Recognition of 6-carboxy-5,6,7,8-tetrahydropterin synthase by a minibinder

The target was the bacterial enzyme 6-carboxy-5,6,7,8-tetrahydropterin synthase. The site lay across short stretches of strand and the loops beside them, a surface rich in histidines.

Target sequence: MFKITVQKNFSASHIIRGYPGECGRLHGHNWKVKVVVKTEKLDRYGMAIDFKEISEILNDIIEKVDHYHLNDIPPFDKEQPTAENIAKFFYDEVKQRLSGREGVEIDFVEIWETEKYSAIYQEL

Starting 64-residue binder: RPRRVSRRLRERAARVFHERVGVPPEVFLGVEDEEELEVLAGVALRQKYGPKAPKRDWRRLLAQ

Predicted starting complex, target first:
């Protein structure tokens, strides 16, 4: 089993609707997203996936959220934009973009809301 | 470590972004540090001027 990791940052605001604590106030964060993809086999060049390819996939997803208010962006117009749900959002978006790649699949996404707090989404 | 935002800077940002962009004043009055200020300012500028808005123009806007 081989794994490839790509990390990128984006900036966005969010609010956890109806929460009585501090998270119920509008906050802005510099988020970090870590994407891990996995494969059992390498291609004829010895690669799981070209780093440039996975980086471009992640850039395209980030363009949807970078410097936006997350609550305005589906699915967060209906779901709470928690780190957990943001991790699932990136997971689903990467999985969809990898669906045409044979033998390469997403392993997990980790979202850092701050340098001390993260959430992971993974499917078994 | 992000630098804390002074009360004076929070109040100025709240006023300027309300007057120039239409942001509710409470958004910037709640800001704790410069990283958050920069994020919220960038979001506001992008909302007002679209995806090509300079993300760091907020300092120029506050300096007038």
């Amino acid at each position: 089993m081989f794994k490839i990791t790509v990390q990128k940052n984006f900036s966005a605001s969010h609010i956890i609707r109806g929460y009585p604590g501090e998270c119920g106030r509008l906050h802005g964060h510099n988020w970090k997203v870590k994407v891990v993809v996995k494969t059992e086999k390498l291609d004829r060049y010895g690669m799981a996936i070209d780093f440039k390819e996975i980086s471009e996939i992640l850039n395209d997803i980030i363009e949807k959220v970078d410097h936006y208010h997350l609550n305005d962006i589906p699915p967060f117009d209906k779901e709470q934009p928690t780190a957990e749900n943001i991790a699932k959002f990136f997971y689903d978006e990467v999985k969809q973009r990898l669906s045409g790649r044979e033998g390469v699949e997403i392993d997990f996404v980790e979202i850092w809301e701050t340098e001390k707090y993260s959430a992971i989404y993974q499917e078994l | 470590r992000p630098r804390r935002v002074s009360r004076r800077l929070r109040e100025r940002a709240a006023r300027v972004f309300h007057e120039r962009v239409g942001v509710p004043p409470e958004v910037f009055l709640g800001v704790e540090d410069e990283e958050e200020l920069e994020v919220l300012a960038g979001v506001a500028l992008r909302q007002k001027y679209g995806p090509k808005a300079p993300k760091r123009d907020w300092r120029r806007l506050l300096a007038q």

At the outset, the binder's third helix presented Glu36, Val39 and Leu40 to the region around target Gly28, and Val43 and Arg46 to the target loop from Asp66 to His69. Binder Val27, Gly30 and Lys55 made further contacts. The structures and effects on binding described here came from a predictive model and are plausible estimates, not measurements. Every mutation was made in the binder and judged against the running best.

1. Mutating lysine 55 to tyrosine, in a loop, was predicted to be harmless but brought no gain. Both side chains rested against target His67, suggesting that a ring could stand in for lysine's hydrocarbon stem. The starting design remained the running best.

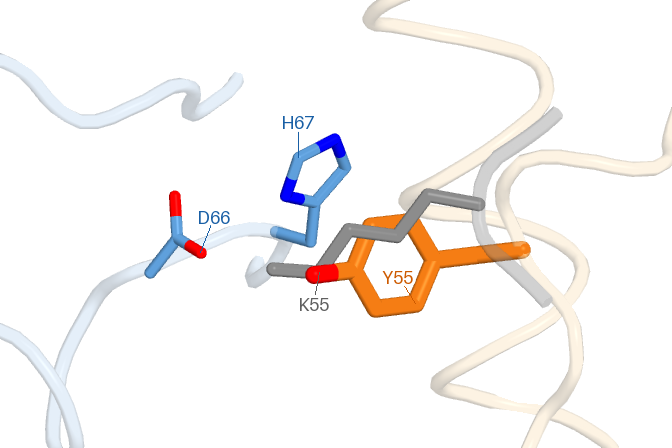
Lysine 55 to tyrosine near target Asp66 and His67, with the old side chain gray, the new one orange and target residues blue. In every panel, a dashed line is a polar contact in that particular model; only those that persist from model to model count as bonds in the text.

2. Glutamate 36 to histidine, in the third helix, was expected to give a weaker binder. Glutamate had hydrogen-bonded to target His27 and the backbone of target Gly28, whereas histidine could not be placed reliably. A mostly neutral ring was probably a poor substitute for the carboxylate.

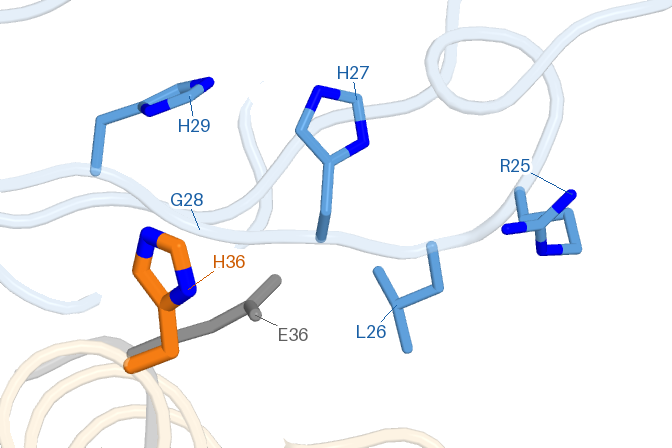
Glutamate 36 to histidine, with target Arg25 through His29.

3. Together, valine 43 to methionine, arginine 46 to valine and lysine 55 to histidine were predicted to be harmful. Met43 extended its reach to target Ala12 and Ser13, and His55 still met target His67. Val46, however, lacked arginine's hydrogen bonds to target Tyr68 and the Asp66 backbone, and binder Val27, Glu36 and Leu40 also lost contacts. These losses may have outweighed the added packing.

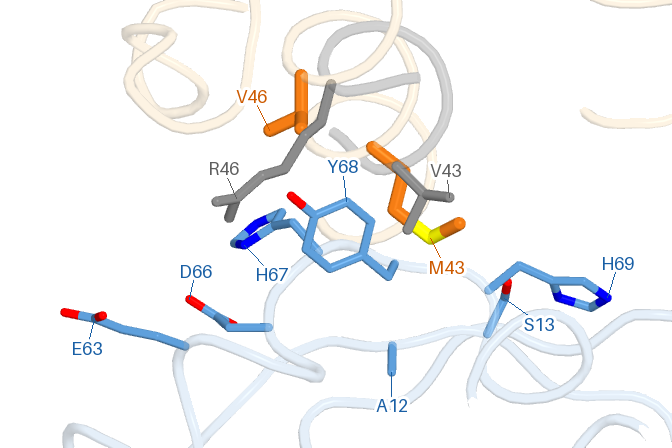
Valine 43 to methionine and arginine 46 to valine, with target Ala12, Ser13 and Asp66 through His69.

4. A variant combining arginine 1 to histidine, glycine 30 to glutamate, valine 39 to serine and leucine 40 to asparagine was expected to be a much weaker binder. It had no dependable position on the target. Val39 had covered target Ser11, Ala12, Gly28 and His29, while Leu40 had lain against target Leu26 and Gly28. Making both polar plausibly spoiled this fit, although neither mutation was tested alone.

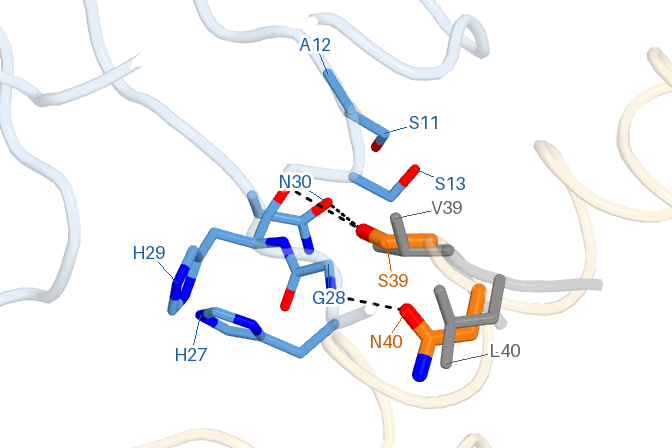
Valine 39 to serine and leucine 40 to asparagine, with target Ser11 through Ser13 and His27 through Asn30.

5. The loop mutation glycine 30 to proline was predicted to be helpful. A backbone hydrogen bond to target Arg25 gave way to packing against the same residue. Binder Glu36 gained a salt bridge to that arginine while losing its bond to target His27, and binder Val43 reached target Ala12. Binder Glu32 no longer lay near the like charge of target Glu22, though binder Val27 left target Leu26. Proline may have stiffened the loop in a useful shape. This variant became the running best.

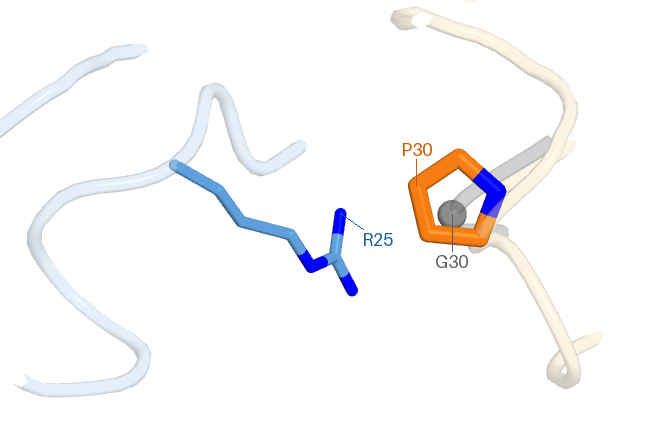
Glycine 30 to proline, with target Arg25.

6. Much weaker binding was expected from proline 30 to tyrosine, valine 31 to tryptophan and glycine 42 to tyrosine. In the loop, Tyr30 hydrogen-bonded to target Glu22, and Trp31 spread over target Glu22, Arg25 and His27 and bonded to the Leu26 backbone. On the third helix, Tyr42 met target His67. Yet binder Glu36 lost its salt bridge and binder Leu40 lost target Gly28, so the bulky rings may have gained their contacts at the expense of better ones.

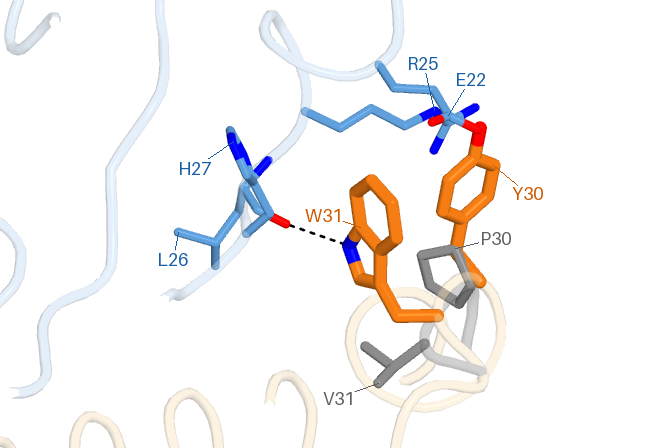
Valine 31 to tryptophan and proline 30 to tyrosine, with target Glu22 and Arg25 through His27.

7. Glutamate 36 to alanine alone was predicted to be very harmful, and the binder's placement became uncertain. A methyl group could supply neither the salt bridge to target Arg25 nor the hydrogen bond to the target Gly28 backbone, which pointed to the carboxylate as an anchor.

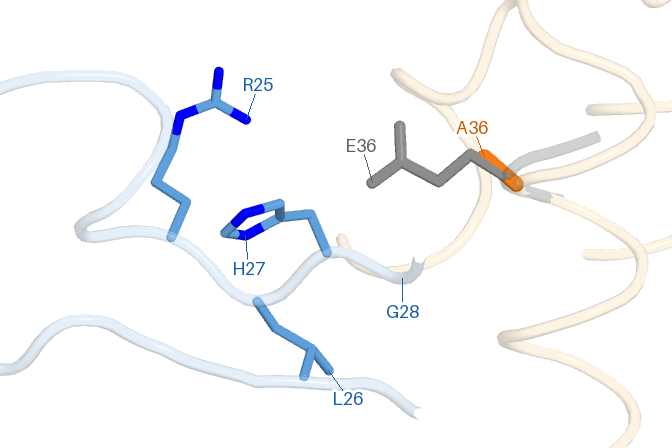
Glutamate 36 to alanine, with target Arg25 through Gly28.

8. Valine 21 to methionine, proline 30 to glycine, glutamate 38 to aspartate and glutamine 47 to glutamate were expected to yield a weaker binder. The helical positions 21 and 38 made no lasting target contact, and Gly30 recovered its backbone bond to target Arg25. Glu47 brought negative charge near target Asp72, and binder Arg46 lost its bond to target Tyr68. Repulsion, the loss of proline or both could have been responsible.

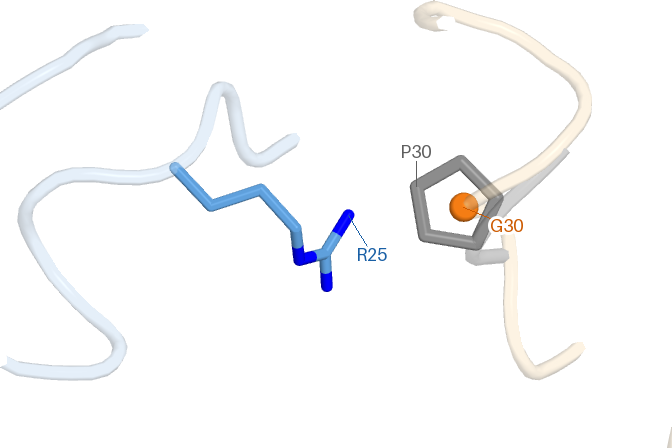
Proline 30 to glycine, with target Arg25.

9. In the third helix, glutamate 35 to aspartate, valine 39 to isoleucine and leucine 40 to valine were predicted to be very harmful. No reliable bound arrangement emerged. Glu35 had only grazed target Asn30, whereas Val39 and Leu40 had both sat against target Gly28. Because glycine lets a partner approach the backbone closely, exact shape may have mattered here as well as hydrophobicity.

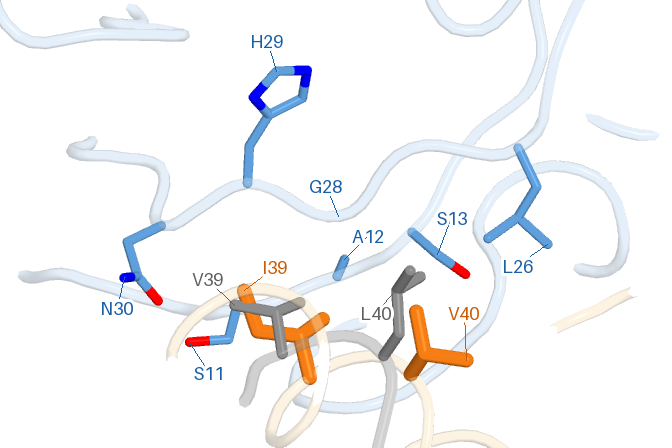
Valine 39 to isoleucine and leucine 40 to valine, with target Ser11, Ala12, Leu26, Gly28 and His29.

10. With glutamate 36 to tryptophan, valine 43 to leucine and arginine 46 to leucine, the design was expected to be a much weaker binder. Its position could not be settled. The mutations removed the polar groups that had bonded to target Arg25, Gly28, Asp66 and Tyr68, probably loosening both ends of the helix's contact strip.

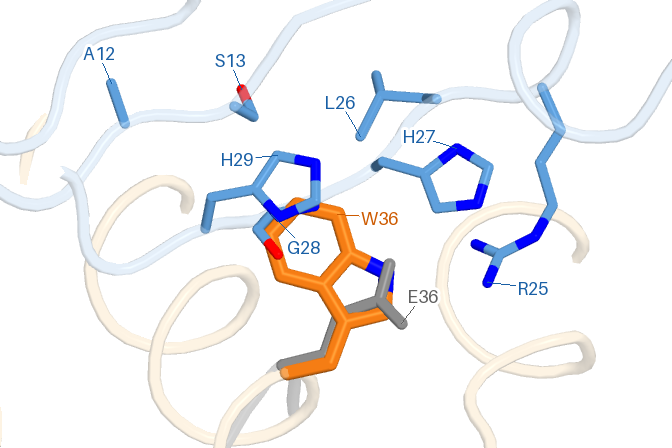
Glutamate 36 to tryptophan, overlaid on the earlier design's pose, with target Ala12, Ser13 and Arg25 through His29.

11. Arginine 46 to lysine, alanine 53 to glycine, lysine 55 to tyrosine and tryptophan 58 to proline were expected to make a stronger binder. Lys46 kept the bond to the target Asp66 backbone and the packing against target His67 and Tyr68, but not the Tyr68 hydrogen bond. Tyr55 stayed on target His67, giving up a salt bridge that Lys55 had by then formed with target Asp66. Positions 53 and 58 held no target contact, and binder Val27 regained target Leu26. The contacts did not clearly explain the gain, but all four mutations entered the running best.

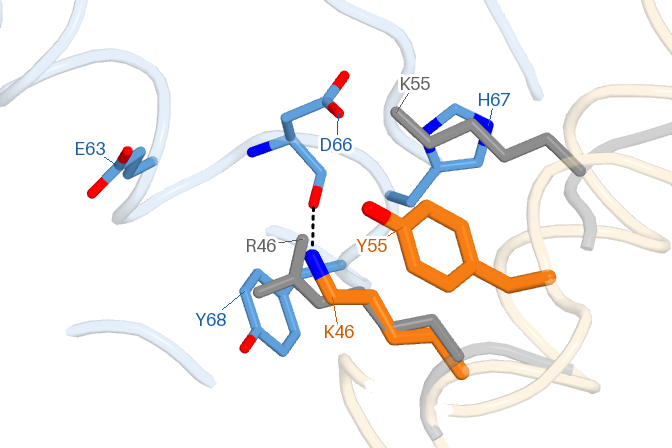
Arginine 46 to lysine and lysine 55 to tyrosine, with target Glu63 and Asp66 through Tyr68.

12. Arginine 56 to lysine, in a loop, was predicted to be harmless. A salt bridge to target Asp66 disappeared, so that pairing apparently contributed little. The running best was unchanged.

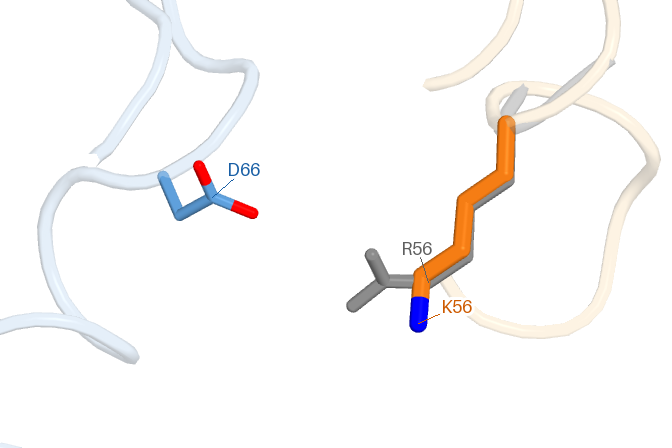
Arginine 56 to lysine, with target Asp66.

13. Lysine 46 to tryptophan was predicted to be very harmful. The indole touched target His67 but lost target Tyr68 and the bond to the Asp66 backbone. Binder Val43 also lost target His69, and binder Tyr55 lost target His67. A new hydrogen bond from binder Glu35 to target Asn30 did not compensate. The position seemed to suit a slender, flexible hydrogen-bond donor.

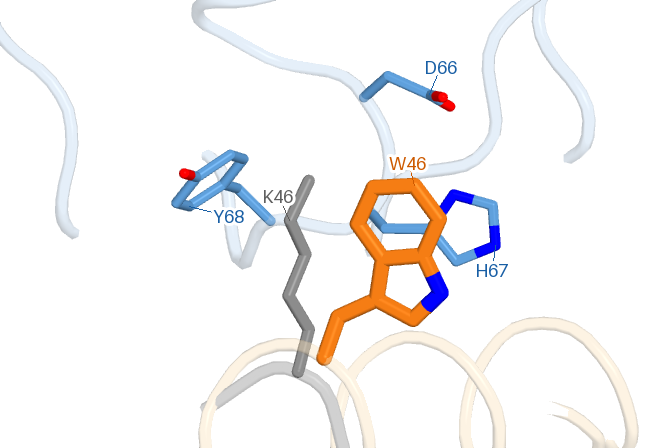
Lysine 46 to tryptophan, with target Asp66 through Tyr68.

14. The variant carrying arginine 3 to glutamate, glutamate 34 to leucine and leucine 61 to phenylalanine was expected to be a stronger binder and became the running best. These positions, in the opening loop and the third and fourth helices, made no persistent target contact before or after. The contacts therefore left the gain unexplained.

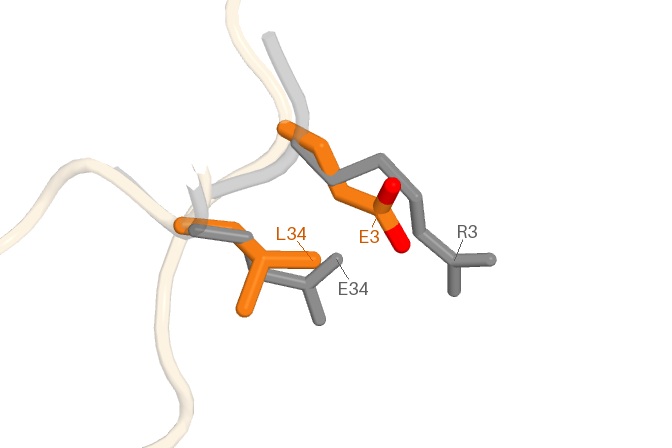
Arginine 3 to glutamate and glutamate 34 to leucine, with no target residue near enough to draw.

15. Valine 27 to phenylalanine, glutamate 36 to leucine, lysine 46 to threonine and tyrosine 55 to methionine were together predicted to be very harmful. The variant lacked a well-defined binding mode. In the running best, Glu36 had bonded to target Arg25, His27 and Gly28, which leucine could not do. That loss was a likely cause, perhaps compounded by the shorter reach of Thr46.

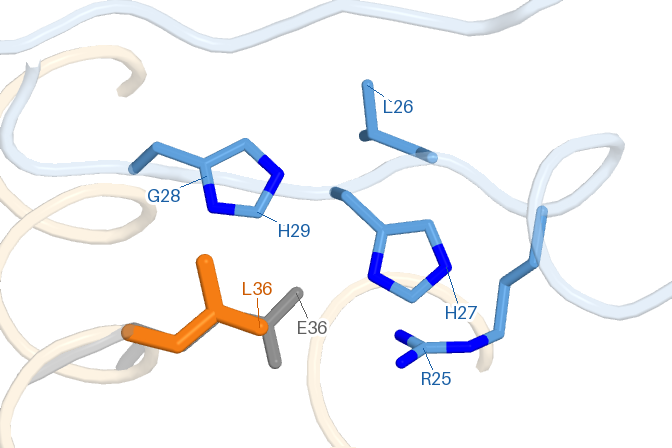
Glutamate 36 to leucine, overlaid on the earlier design's pose, with target Arg25 through His29.

16. Tyrosine 55 to phenylalanine was expected to leave binding about the same. The ring still lay against target His67, suggesting that the hydroxyl was dispensable, and binder Arg56 gained a salt bridge to target Asp66. The running best kept tyrosine.

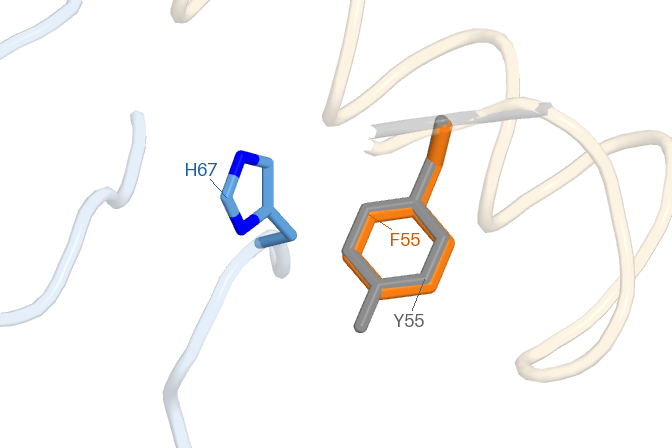
Tyrosine 55 to phenylalanine, with target His67.

17. Arginine 1 to methionine, lysine 46 to arginine, lysine 52 to arginine and tyrosine 55 to proline were expected to produce a much weaker binder. Arg46 reproduced lysine's contacts, and loop positions 1 and 52 stayed out of the interface. Pro55 no longer met target His67 and may have distorted its own loop, making it the likeliest cause, though it was not tested alone.

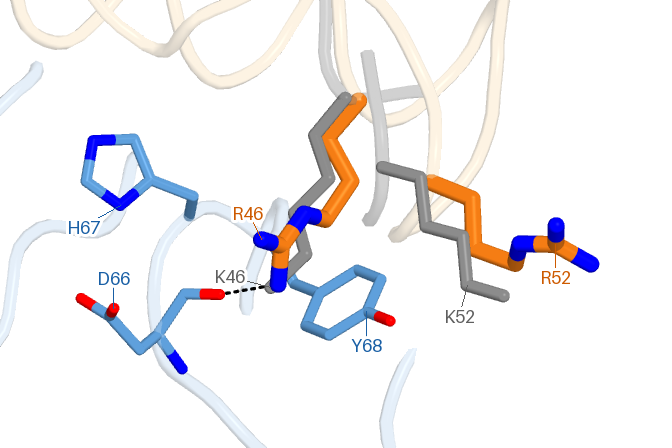
Lysine 46 to arginine and lysine 52 to arginine, with target Asp66 through Tyr68.

The best design overall was variant 14, expected to be a much stronger binder than the start, with a confidently modelled interface. It carried the mutations of variants 5, 11 and 14.

Final sequence: RPERVSRRLRERAARVFHERVGVPPEVFLPVEDLEELEVLAGVALKQKYGPKGPYRDPRRFLAQ

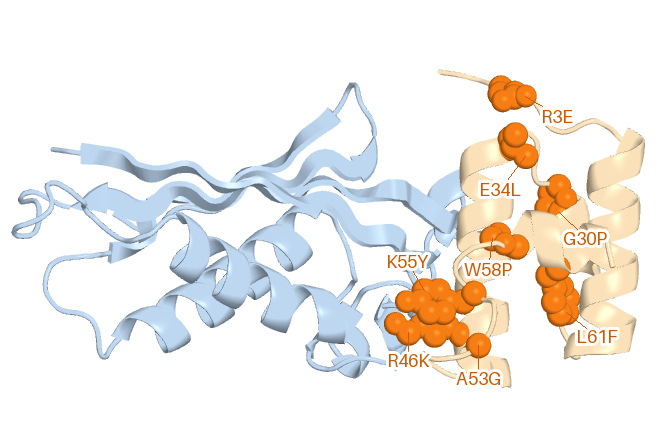
The final complex, with the target pale blue, the binder pale orange and side chains that differ from the start as orange spheres.

The predictions favored a helix with nonpolar packing between two polar anchors. One anchor was glutamate at binder position 36, facing target Arg25, His27 and the Gly28 backbone. The other was lysine or arginine at 46, reaching the target Asp66 backbone alongside His67 and Tyr68. Between them, binder Val39, Leu40 and Val43 supplied aliphatic contacts, although these were only ever mutated in combinations. At the edges, the predictions favored proline at 30 against target Arg25 and a side chain at 55 able to rest on target His67, such as tyrosine, phenylalanine or lysine. They argued against replacing Glu36 or placing tryptophan at 46. Less directly, they disfavored polar or reshaped residues at 39 and 40, bulky aromatics at 30, 31 and 42, an acid at 47 and proline at 55.